Scientist: The target is a putative pterin-4-alpha-carbinolamine dehydratase from bacteria: MRRRILLSGLAVTGLMGATANGANANNGKLNPQQLAQIVPQGWQVIAGKKLSREFKFKDFVQAFGFMTKVGIAAEKLEHHPEWLNIYNSVSIDLTTHDAGGITSLDIELATKINALL

The starting antibody Fv, numbered sequentially along each chain, is: VH: EVQLQESGPSLVKPSQTLSLTCSVTGDSITSDDWSWIRKFPGNKLEYMGYIDYDGSTYYHPSLKSRISITRDTSKNQYYLQLNSVTTEDTATYYCASLRKFVWGAGTTVTVSS VL: DIVLTQSPATLSVTPGDSVSLSCRASQSVANQLHWYQQKSHESPRLLIKYANTLESGIPSRFSGSGSGTDFTLSINSVETEDFGMYFCQQTVSLNVTFGGGTKLEIK

Co-folded model of the target and the binder:
């Protein structure tokens, strides 16, 4: 069984964003100033709680293949998306429930998902 | 196509509880996050909070002591309850999906004696 | 809270004029800035999402630009159906906020 990984790269990102007024990464949650600097291209921040993005593909096979690649990336990070697939559409939400918001893990997974396109 | 429709009273007396219903069609309320937003006289918009697909809620800090957002998945509806209203709560209330950028038609509520 | 300041408050124009509406954020919102139109007795209508992405079905005379703190909605050659209120919205914070609006009215 793999241990739940708090990625060491998170500390660097957290340090860049932890300069804001007491909105620190104590539970890993990013504040609005940190989010504004590091939100990956194409992702929406929903009320500071979730990163969200919708993907459309040619058909179901392409959508399912994409989800399989995302699943592999998510498992390696031990951080998993909340998502919905309808035919050629995949909607992905990323949040860290224990933190009550968005952490560096969500940012990292969103970045890896973008690279799979 | 998702559609949202607010319903409830148009007049509420001060100190009472404002209760509104949002009826959602074209999508399941468990497949998205659903918000309440209000527009005051003078066109100022205020985000009130949301209920997400699993029933977790977020409330604007200024309303946190008075607001409750709930849902009934069997009716595909979600609800706003705002306690202890004053005339400053007079507004047009909208239900909305921030993810889909879709708003209901709005319902105007006047708080008056 | 992230304050969105829209200017001007009112813009009086003749159909055919080209206009720019400003939205300034009190701190960076990256590209998480959206523009809506609202006509009297109607719900808000999305025009531009993510600062510069035109929503499907919105006329190409609308465009958005900017990032970070300074954003502009441009309307090239205003048409009579464009009169109404325009709002910006940021979604980067837990406390989602809106600008105070710009009223576009006929001169």
């Amino acid at each position: 069984m793999r241990r739940r990984i708090l990625l060491s790269g998170l500390a660097v990102t957290g340090l860049m964003g932890a300069t804001a007024n007491g909105a620190n990464a104590n539970n890993g949650k990013l504040n609005p100033q940190q989010l504004a600097q590091i939100v990956p291209q194409g992702w929406q921040v929903i009320a500071g709680k979730k990163l969200s993005r919708e993907f459309k593909f040619k058909d179901f096979v392409q959508a399912f293949g994409f989800m399989t690649k995302v699943g592999i990336a998510a498992e390696k990070l031990e951080h998993h998306p909340e998502w919905l697939n309808i035919y050629n559409s995949v909607s992905i939400d990323l949040t860290t429930h224990d933190a009550g918001g968005i952490t560096s893990l969500d940012i990292e997974l969103a970045t890896k998902i973008n690279a799979l396109l | 196509e998702v559609q949202l429709q607010e319903s409830g009273p148009s007049l509420v007396k001060p100190s009472q509880t404002l209760s509104l219903t949002c009826s959602v069609t074209g999508d399941s309320i468990t497949s998205d996050d659903w918000s309440w937003i209000r527009k005051f006289p003078g066109n100022k918009l205020e985000y009130m909070g949301y209920i997400d697909y699993d029933g977790s809620t977020y409330y604007h800090p200024s309303l946190k002591s008075r607001i409750s957002i709930t849902r009934d998945t069997s009716k595909n509806q979600y609800y706003l309850q705002l306690n202890s209203v004053t005339t400053e709560d007079t507004a047009t209330y909208y239900c909305a999906s921030l993810r889909k950028f879709v708003w209901g038609a709005g319902t105007t509520v006047t708080v008056s004696s | 809270d992230i304050v969105l300041t829209q200017s001007p408050a009112t813009l009086s124009v003749t159909p055919g004029d080209s206009v720019s509406l400003s939205c300034r954020a009190s701190q960076s919102v990256a590209n998480q800035l959206h523009w809506y139109q609202q006509k009297s007795h109607e719900s808000p209508r999305l025009l531009i999402k993510y600062a510069n992405t035109l929503e499907s079905g919105i006329p190409s005379r609308f465009s958005g630009s900017g990032s970070g703190t300074d954003f502009t909605l441009s309307i090239n050659s205003v048409e009579t159906e464009d009169f109404g209120m325009y709002f910006c919205q940021q979604t980067v914070s837990l406390n989602v906020t809106f600008g105070g609006g710009t009223k576009l009215e006929i001169k």

Colleague: Structures and outcomes alike are computed, so a prediction rather than an assay decides each verdict.

Scientist: Is VH Y53F with VH D54N expected to increase affinity for the target?

Colleague: No; essentially no change is expected, so the starting sequence remains the working design. In CDR-H2, F53 still rests against target E82 but lacks the hydroxyl that hydrogen-bonded to it. VH 54 swaps a glancing contact with target H97 for one with E82. That hydrogen bond may therefore matter little.

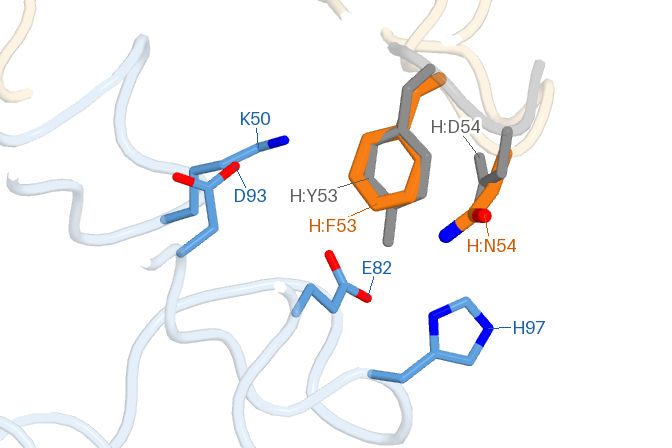
VH Y53F and D54N near target K50, E82, D93 and H97, with old side chains gray, new ones orange and target residues blue. Dashes in these pictures mark polar contacts in a single prediction; the description keeps to bonds found in a majority of the models.

Scientist: Is complex formation favoured or disfavoured by VH Y53K?

Colleague: Favoured, in the prediction, and this mutant becomes the working design. Lysine gives up the tyrosine's contacts with target E82 and forms a salt bridge with target D93. A flexible, positive side chain seems to suit this acidic patch better than either aromatic ring.

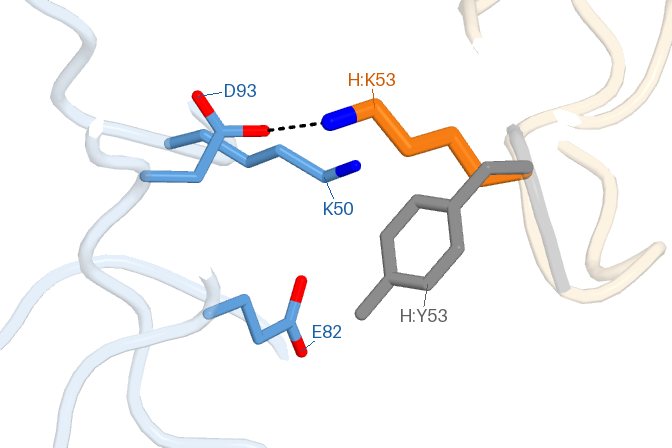
VH Y53K with target K50, E82 and D93.

Scientist: Would VH S56P with VL S28R be a gain or a loss for binding?

Colleague: A predicted loss, so both are dropped. VH 56 has no lasting target contact either way, and VL 28 still only grazes target P32 and A36. However, VH D52 switches its salt bridge from target K49 to K50, and target E82 gains a bridge to VH K53 but also a like-charged neighbour, VH D54. Proline may be reshaping CDR-H2, though its effect isn't isolated.

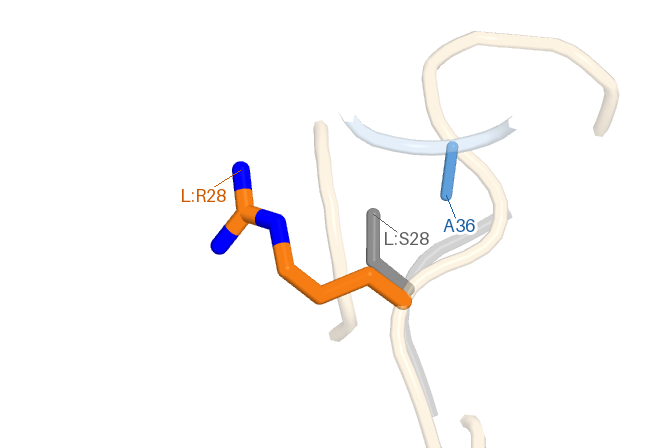
VL S28R with target A36.

Scientist: Is VL V92Y expected to increase affinity?

Colleague: No; a large decrease is expected, and valine stays. It sits in CDR-L3 against target P32, whereas the mutant has no reliably modelled complex. Tyrosine may be too bulky beside this target helix.

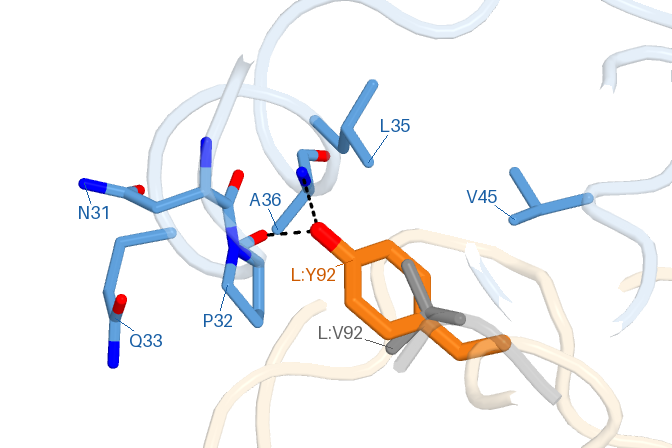
VL V92Y with target P32, L35, A36 and V45.

Scientist: Does VH L98F favour or disfavour complex formation?

Colleague: It is predicted to disfavour it, so leucine stays. This CDR-H3 leucine brushes target Q44 and A47, while phenylalanine finds no consistent partner. Hydrogen bonds also vanish between VH R99 and target S52, and between VL Q32 and the target W43 backbone, suggesting that the ring unsettles its surroundings.

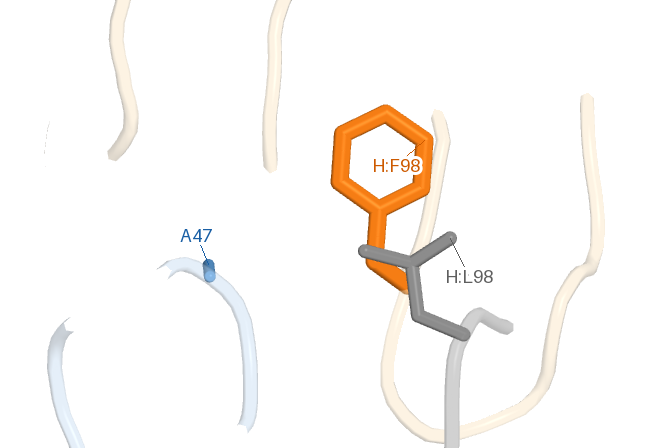
VH L98F with target A47.

Scientist: Would VH R99H with VL S28W be a gain or a loss?

Colleague: A large predicted loss, and neither is kept. VH R99 lies against target I46, hydrogen-bonds to S52 and forms a salt bridge with D93, while VL S28 is peripheral. Shorter, mostly neutral histidine might miss those partners, but the mutant's placement is too uncertain to tell, and the tryptophan could also be responsible.

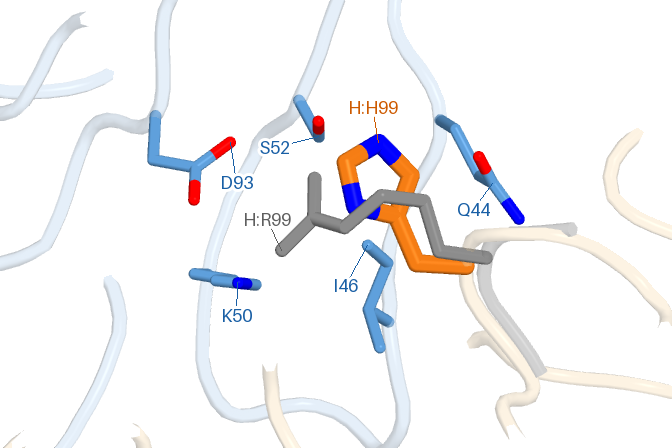
VH R99H with target I46, K50, S52 and D93.

Scientist: Should we expect higher affinity from VL L94Q?

Colleague: Yes, an increase is expected, and it joins the working design. In CDR-L3, leucine touched target G48 and K49 and made a backbone hydrogen bond with A47. Glutamine retains only the G48 contact but adds a hydrogen bond to target K29. A polar tip plausibly fits better between these lysines.

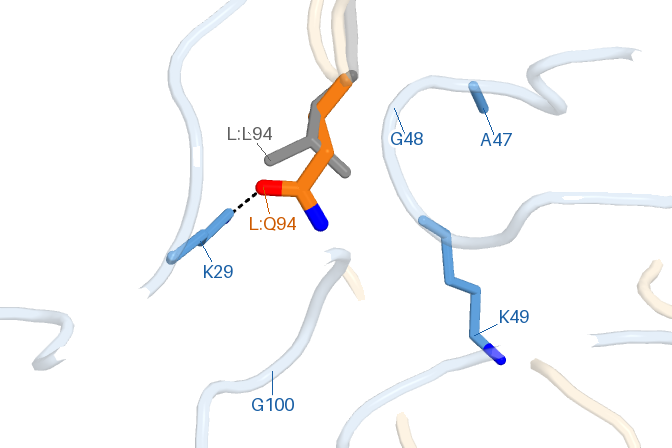
VL L94Q with target K29, A47, G48 and K49.

Scientist: Is the complex favoured or disfavoured by VH R99Y with VL V92L?

Colleague: Favoured, as modelled, and both carry forward. VH Y99 keeps the contact with target I46, loses the S52 hydrogen bond, and replaces the D93 salt bridge with packing and a hydrogen bond. It also removes a positive charge beside target K50. VL L92 settles against target P32, L35 and A36, which valine only skimmed in the preceding design. Either substitution, or both, could account for the gain.

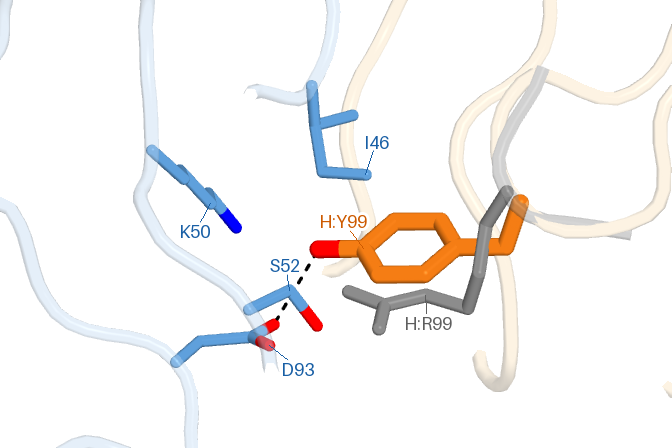
VH R99Y with target I46, K50, S52 and D93.

Scientist: Would binding gain or lose from VL Q27L with VL S93W?

Colleague: It is predicted to lose heavily, so both are discarded. VL Q27 lightly touches target P32 and Q33, and VL S93 sits against target P32. The mutant cannot be placed with confidence. Tryptophan may crowd the helix, but I can't separate that from the leucine's effect.

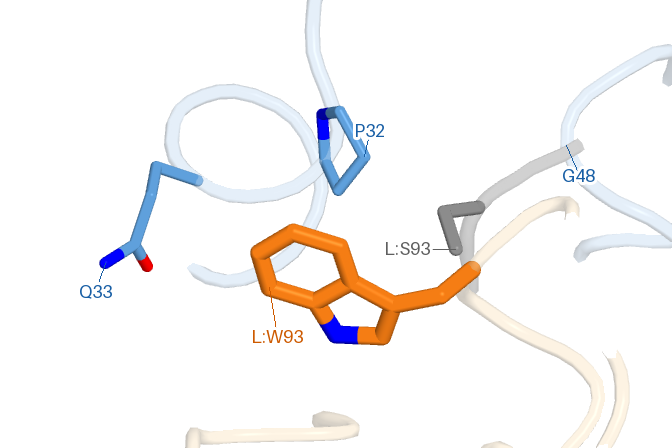
VL S93W with target P32, Q33 and G48.

Scientist: Is VL Q32N expected to raise affinity?

Colleague: No; a decrease is expected, and glutamine remains. From CDR-L1 it lies along target Q44 and V45 and hydrogen-bonds to the V45 backbone. Asparagine preserves the V45 interactions but loses Q44, probably because it is one carbon shorter.

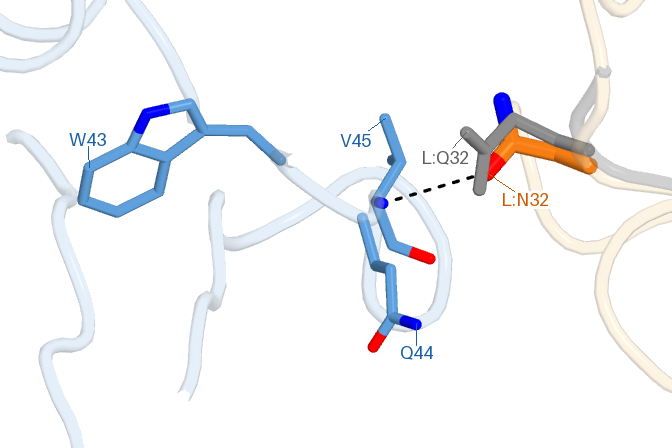
VL Q32N with target W43, Q44 and V45.

Scientist: Do VL S28Q and VL L92F together favour or disfavour the complex?

Colleague: They strongly disfavour it in the prediction, and neither is retained. VL S28 hardly reaches target A36, but VL L92 fits against target P32, L35 and A36. No trustworthy arrangement emerges for the mutant. Given the earlier tyrosine result, I suspect that an aromatic ring is too large at VL 92.

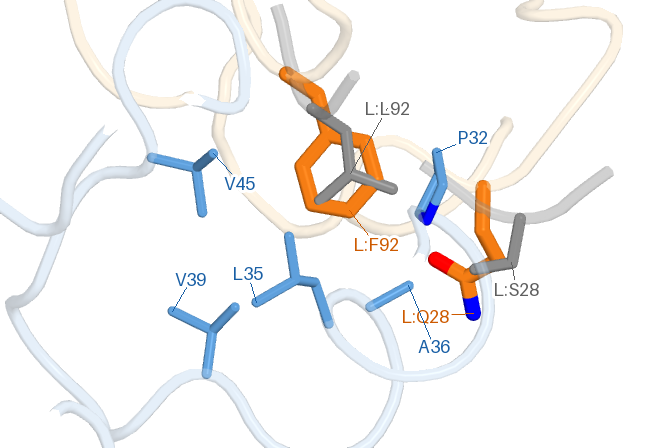
VL L92F and S28Q with target P32, L35, A36, V39 and V45.

Scientist: Would VH D33N with VH Y99R be a gain or a loss?

Colleague: A computed loss, so the working design stands. Neutralising D33 in CDR-H1 removes its salt bridge with target K49, leaving a faint contact with I46. VH R99 regains its bridge to target D93, but VH L98 loses its packing against target A47. The missing acid is a plausible cause, though the arginine may contribute.

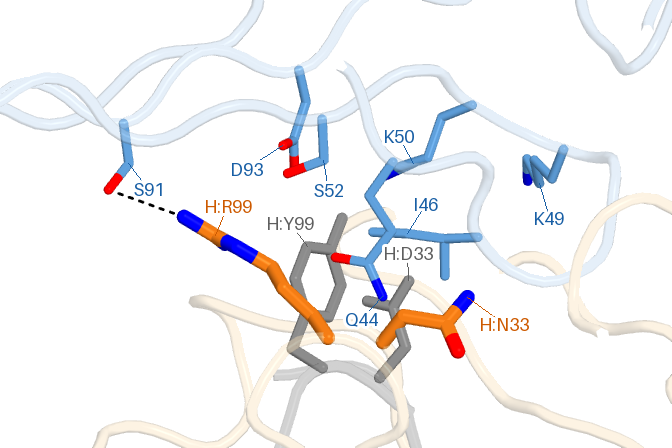
VH Y99R and D33N with target I46, K49, K50 and D93.

Scientist: Is VH F101H expected to increase affinity?

Colleague: Yes, an increase is expected, and histidine enters the working design. Neither side chain at this CDR-H3 position touches the target consistently, so the contacts don't explain the result.

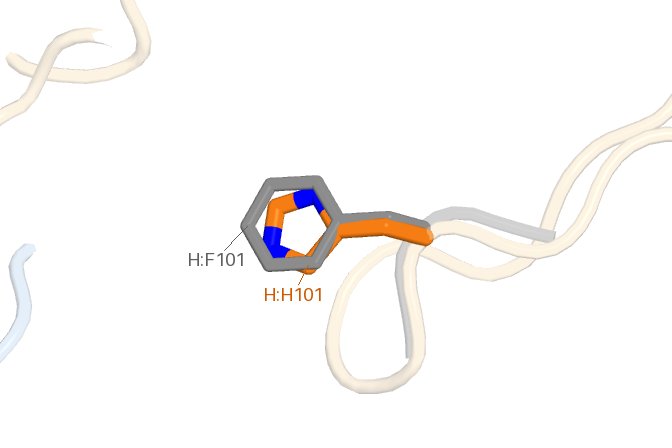
VH F101H, with no target residue near enough to be drawn.

Scientist: Is complex formation favoured or disfavoured by VH Y99M?

Colleague: Disfavoured, by prediction, so tyrosine stays. Methionine leans on target K50 and gives up the packing against I46 and D93, along with the D93 hydrogen bond. The site appears to reward a side chain that can both pack and donate a hydrogen bond.

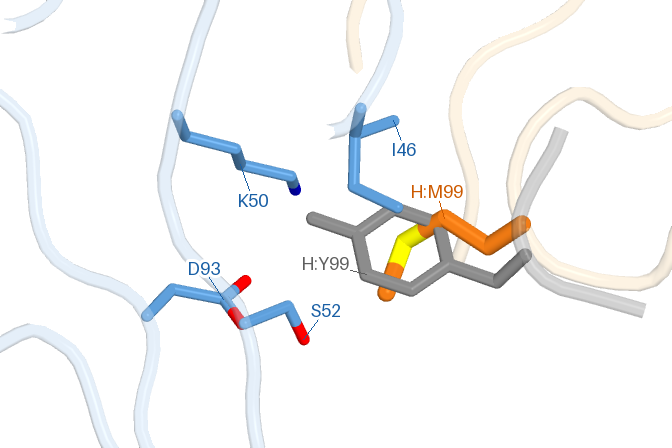
VH Y99M with target I46, K50, S52 and D93.

Scientist: Would VH D33E be a gain or a loss for binding?

Colleague: A large predicted loss, and aspartate is kept. Glutamate pairs with target K50 instead of K49. VH L98 also comes away from target A47, while VL Q94 shifts from target G48 to A47. With charge unchanged, the extra length presumably disturbs the fit, although these shifts hardly explain so large an effect.

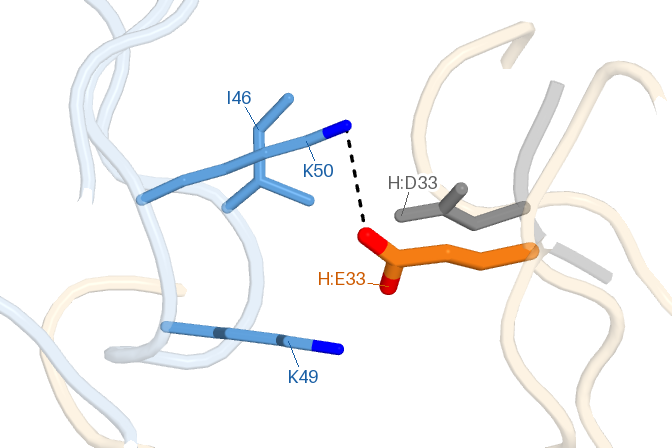
VH D33E with target I46, K49 and K50.

Scientist: Are VH Y50D and VL Y50T together expected to increase affinity?

Colleague: Yes, an increase is expected, and both are adopted. VH Y50 rested against target A47 and K49; aspartate instead forms a salt bridge with K49, while VH D33 moves over to target K50. In CDR-L2, VL T50 loses the tyrosine's packing and hydrogen bond with target Q44, which now bonds to VH H101. Giving each lysine its own acid may be the benefit, but neither substitution is tested alone.

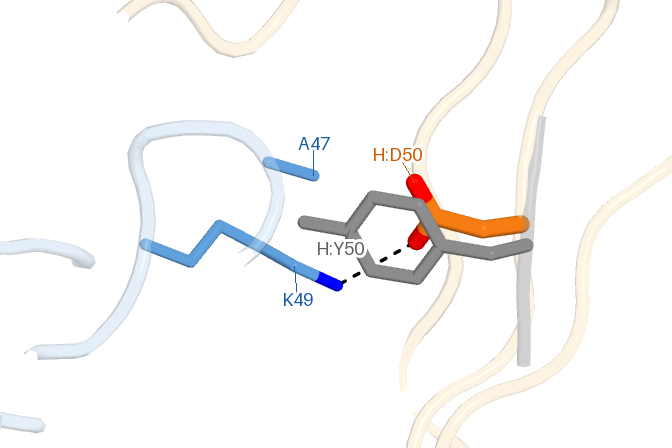
VH Y50D with target A47 and K49.

Scientist: Which design is best overall?

Colleague: The one carrying VH Y50D, Y53K, R99Y and F101H with VL Y50T, V92L and L94Q. It is predicted to be far better than the start, with a confidently modelled interface: VH: EVQLQESGPSLVKPSQTLSLTCSVTGDSITSDDWSWIRKFPGNKLEYMGDIDKDGSTYYHPSLKSRISITRDTSKNQYYLQLNSVTTEDTATYYCASLYKHVWGAGTTVTVSS VL: DIVLTQSPATLSVTPGDSVSLSCRASQSVANQLHWYQQKSHESPRLLIKTANTLESGIPSRFSGSGSGTDFTLSINSVETEDFGMYFCQQTLSQNVTFGGGTKLEIK

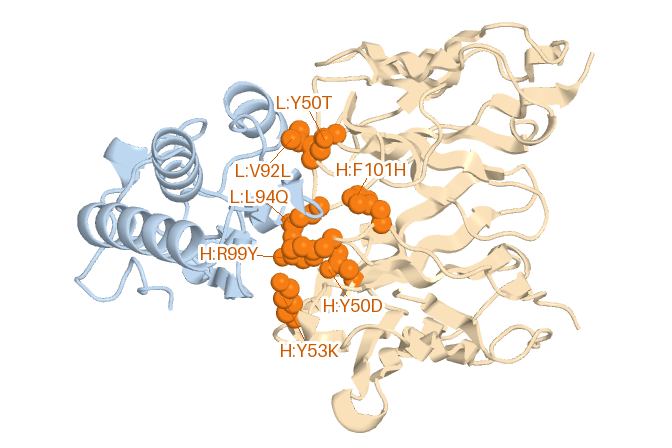
The whole final complex, with the target pale blue, the binder pale orange and side chains that differ from the start as orange spheres.

Scientist: So what does this target want from a binder?

Colleague: The predictions favour matched charges: aspartates at VH 33 and 50 facing target K50 and K49, and lysine at VH 53 facing target D93. They favour tyrosine at VH 99, covering target I46 and bonding to D93, and histidine at VH 101 near target Q44. VL Q32 and T91 hydrogen-bond to the target backbone around V45, VL Q94 reaches target K29, and a medium-sized aliphatic side chain at VL 92 meets the target helix at P32, L35 and A36.

They argue against aromatic rings at VL 92 and VH 98, methionine at VH 99 and, less certainly, bulk at VL 93. Length matters even when the chemistry is conserved: both shortening VL Q32 and lengthening VH D33 weaken predicted binding.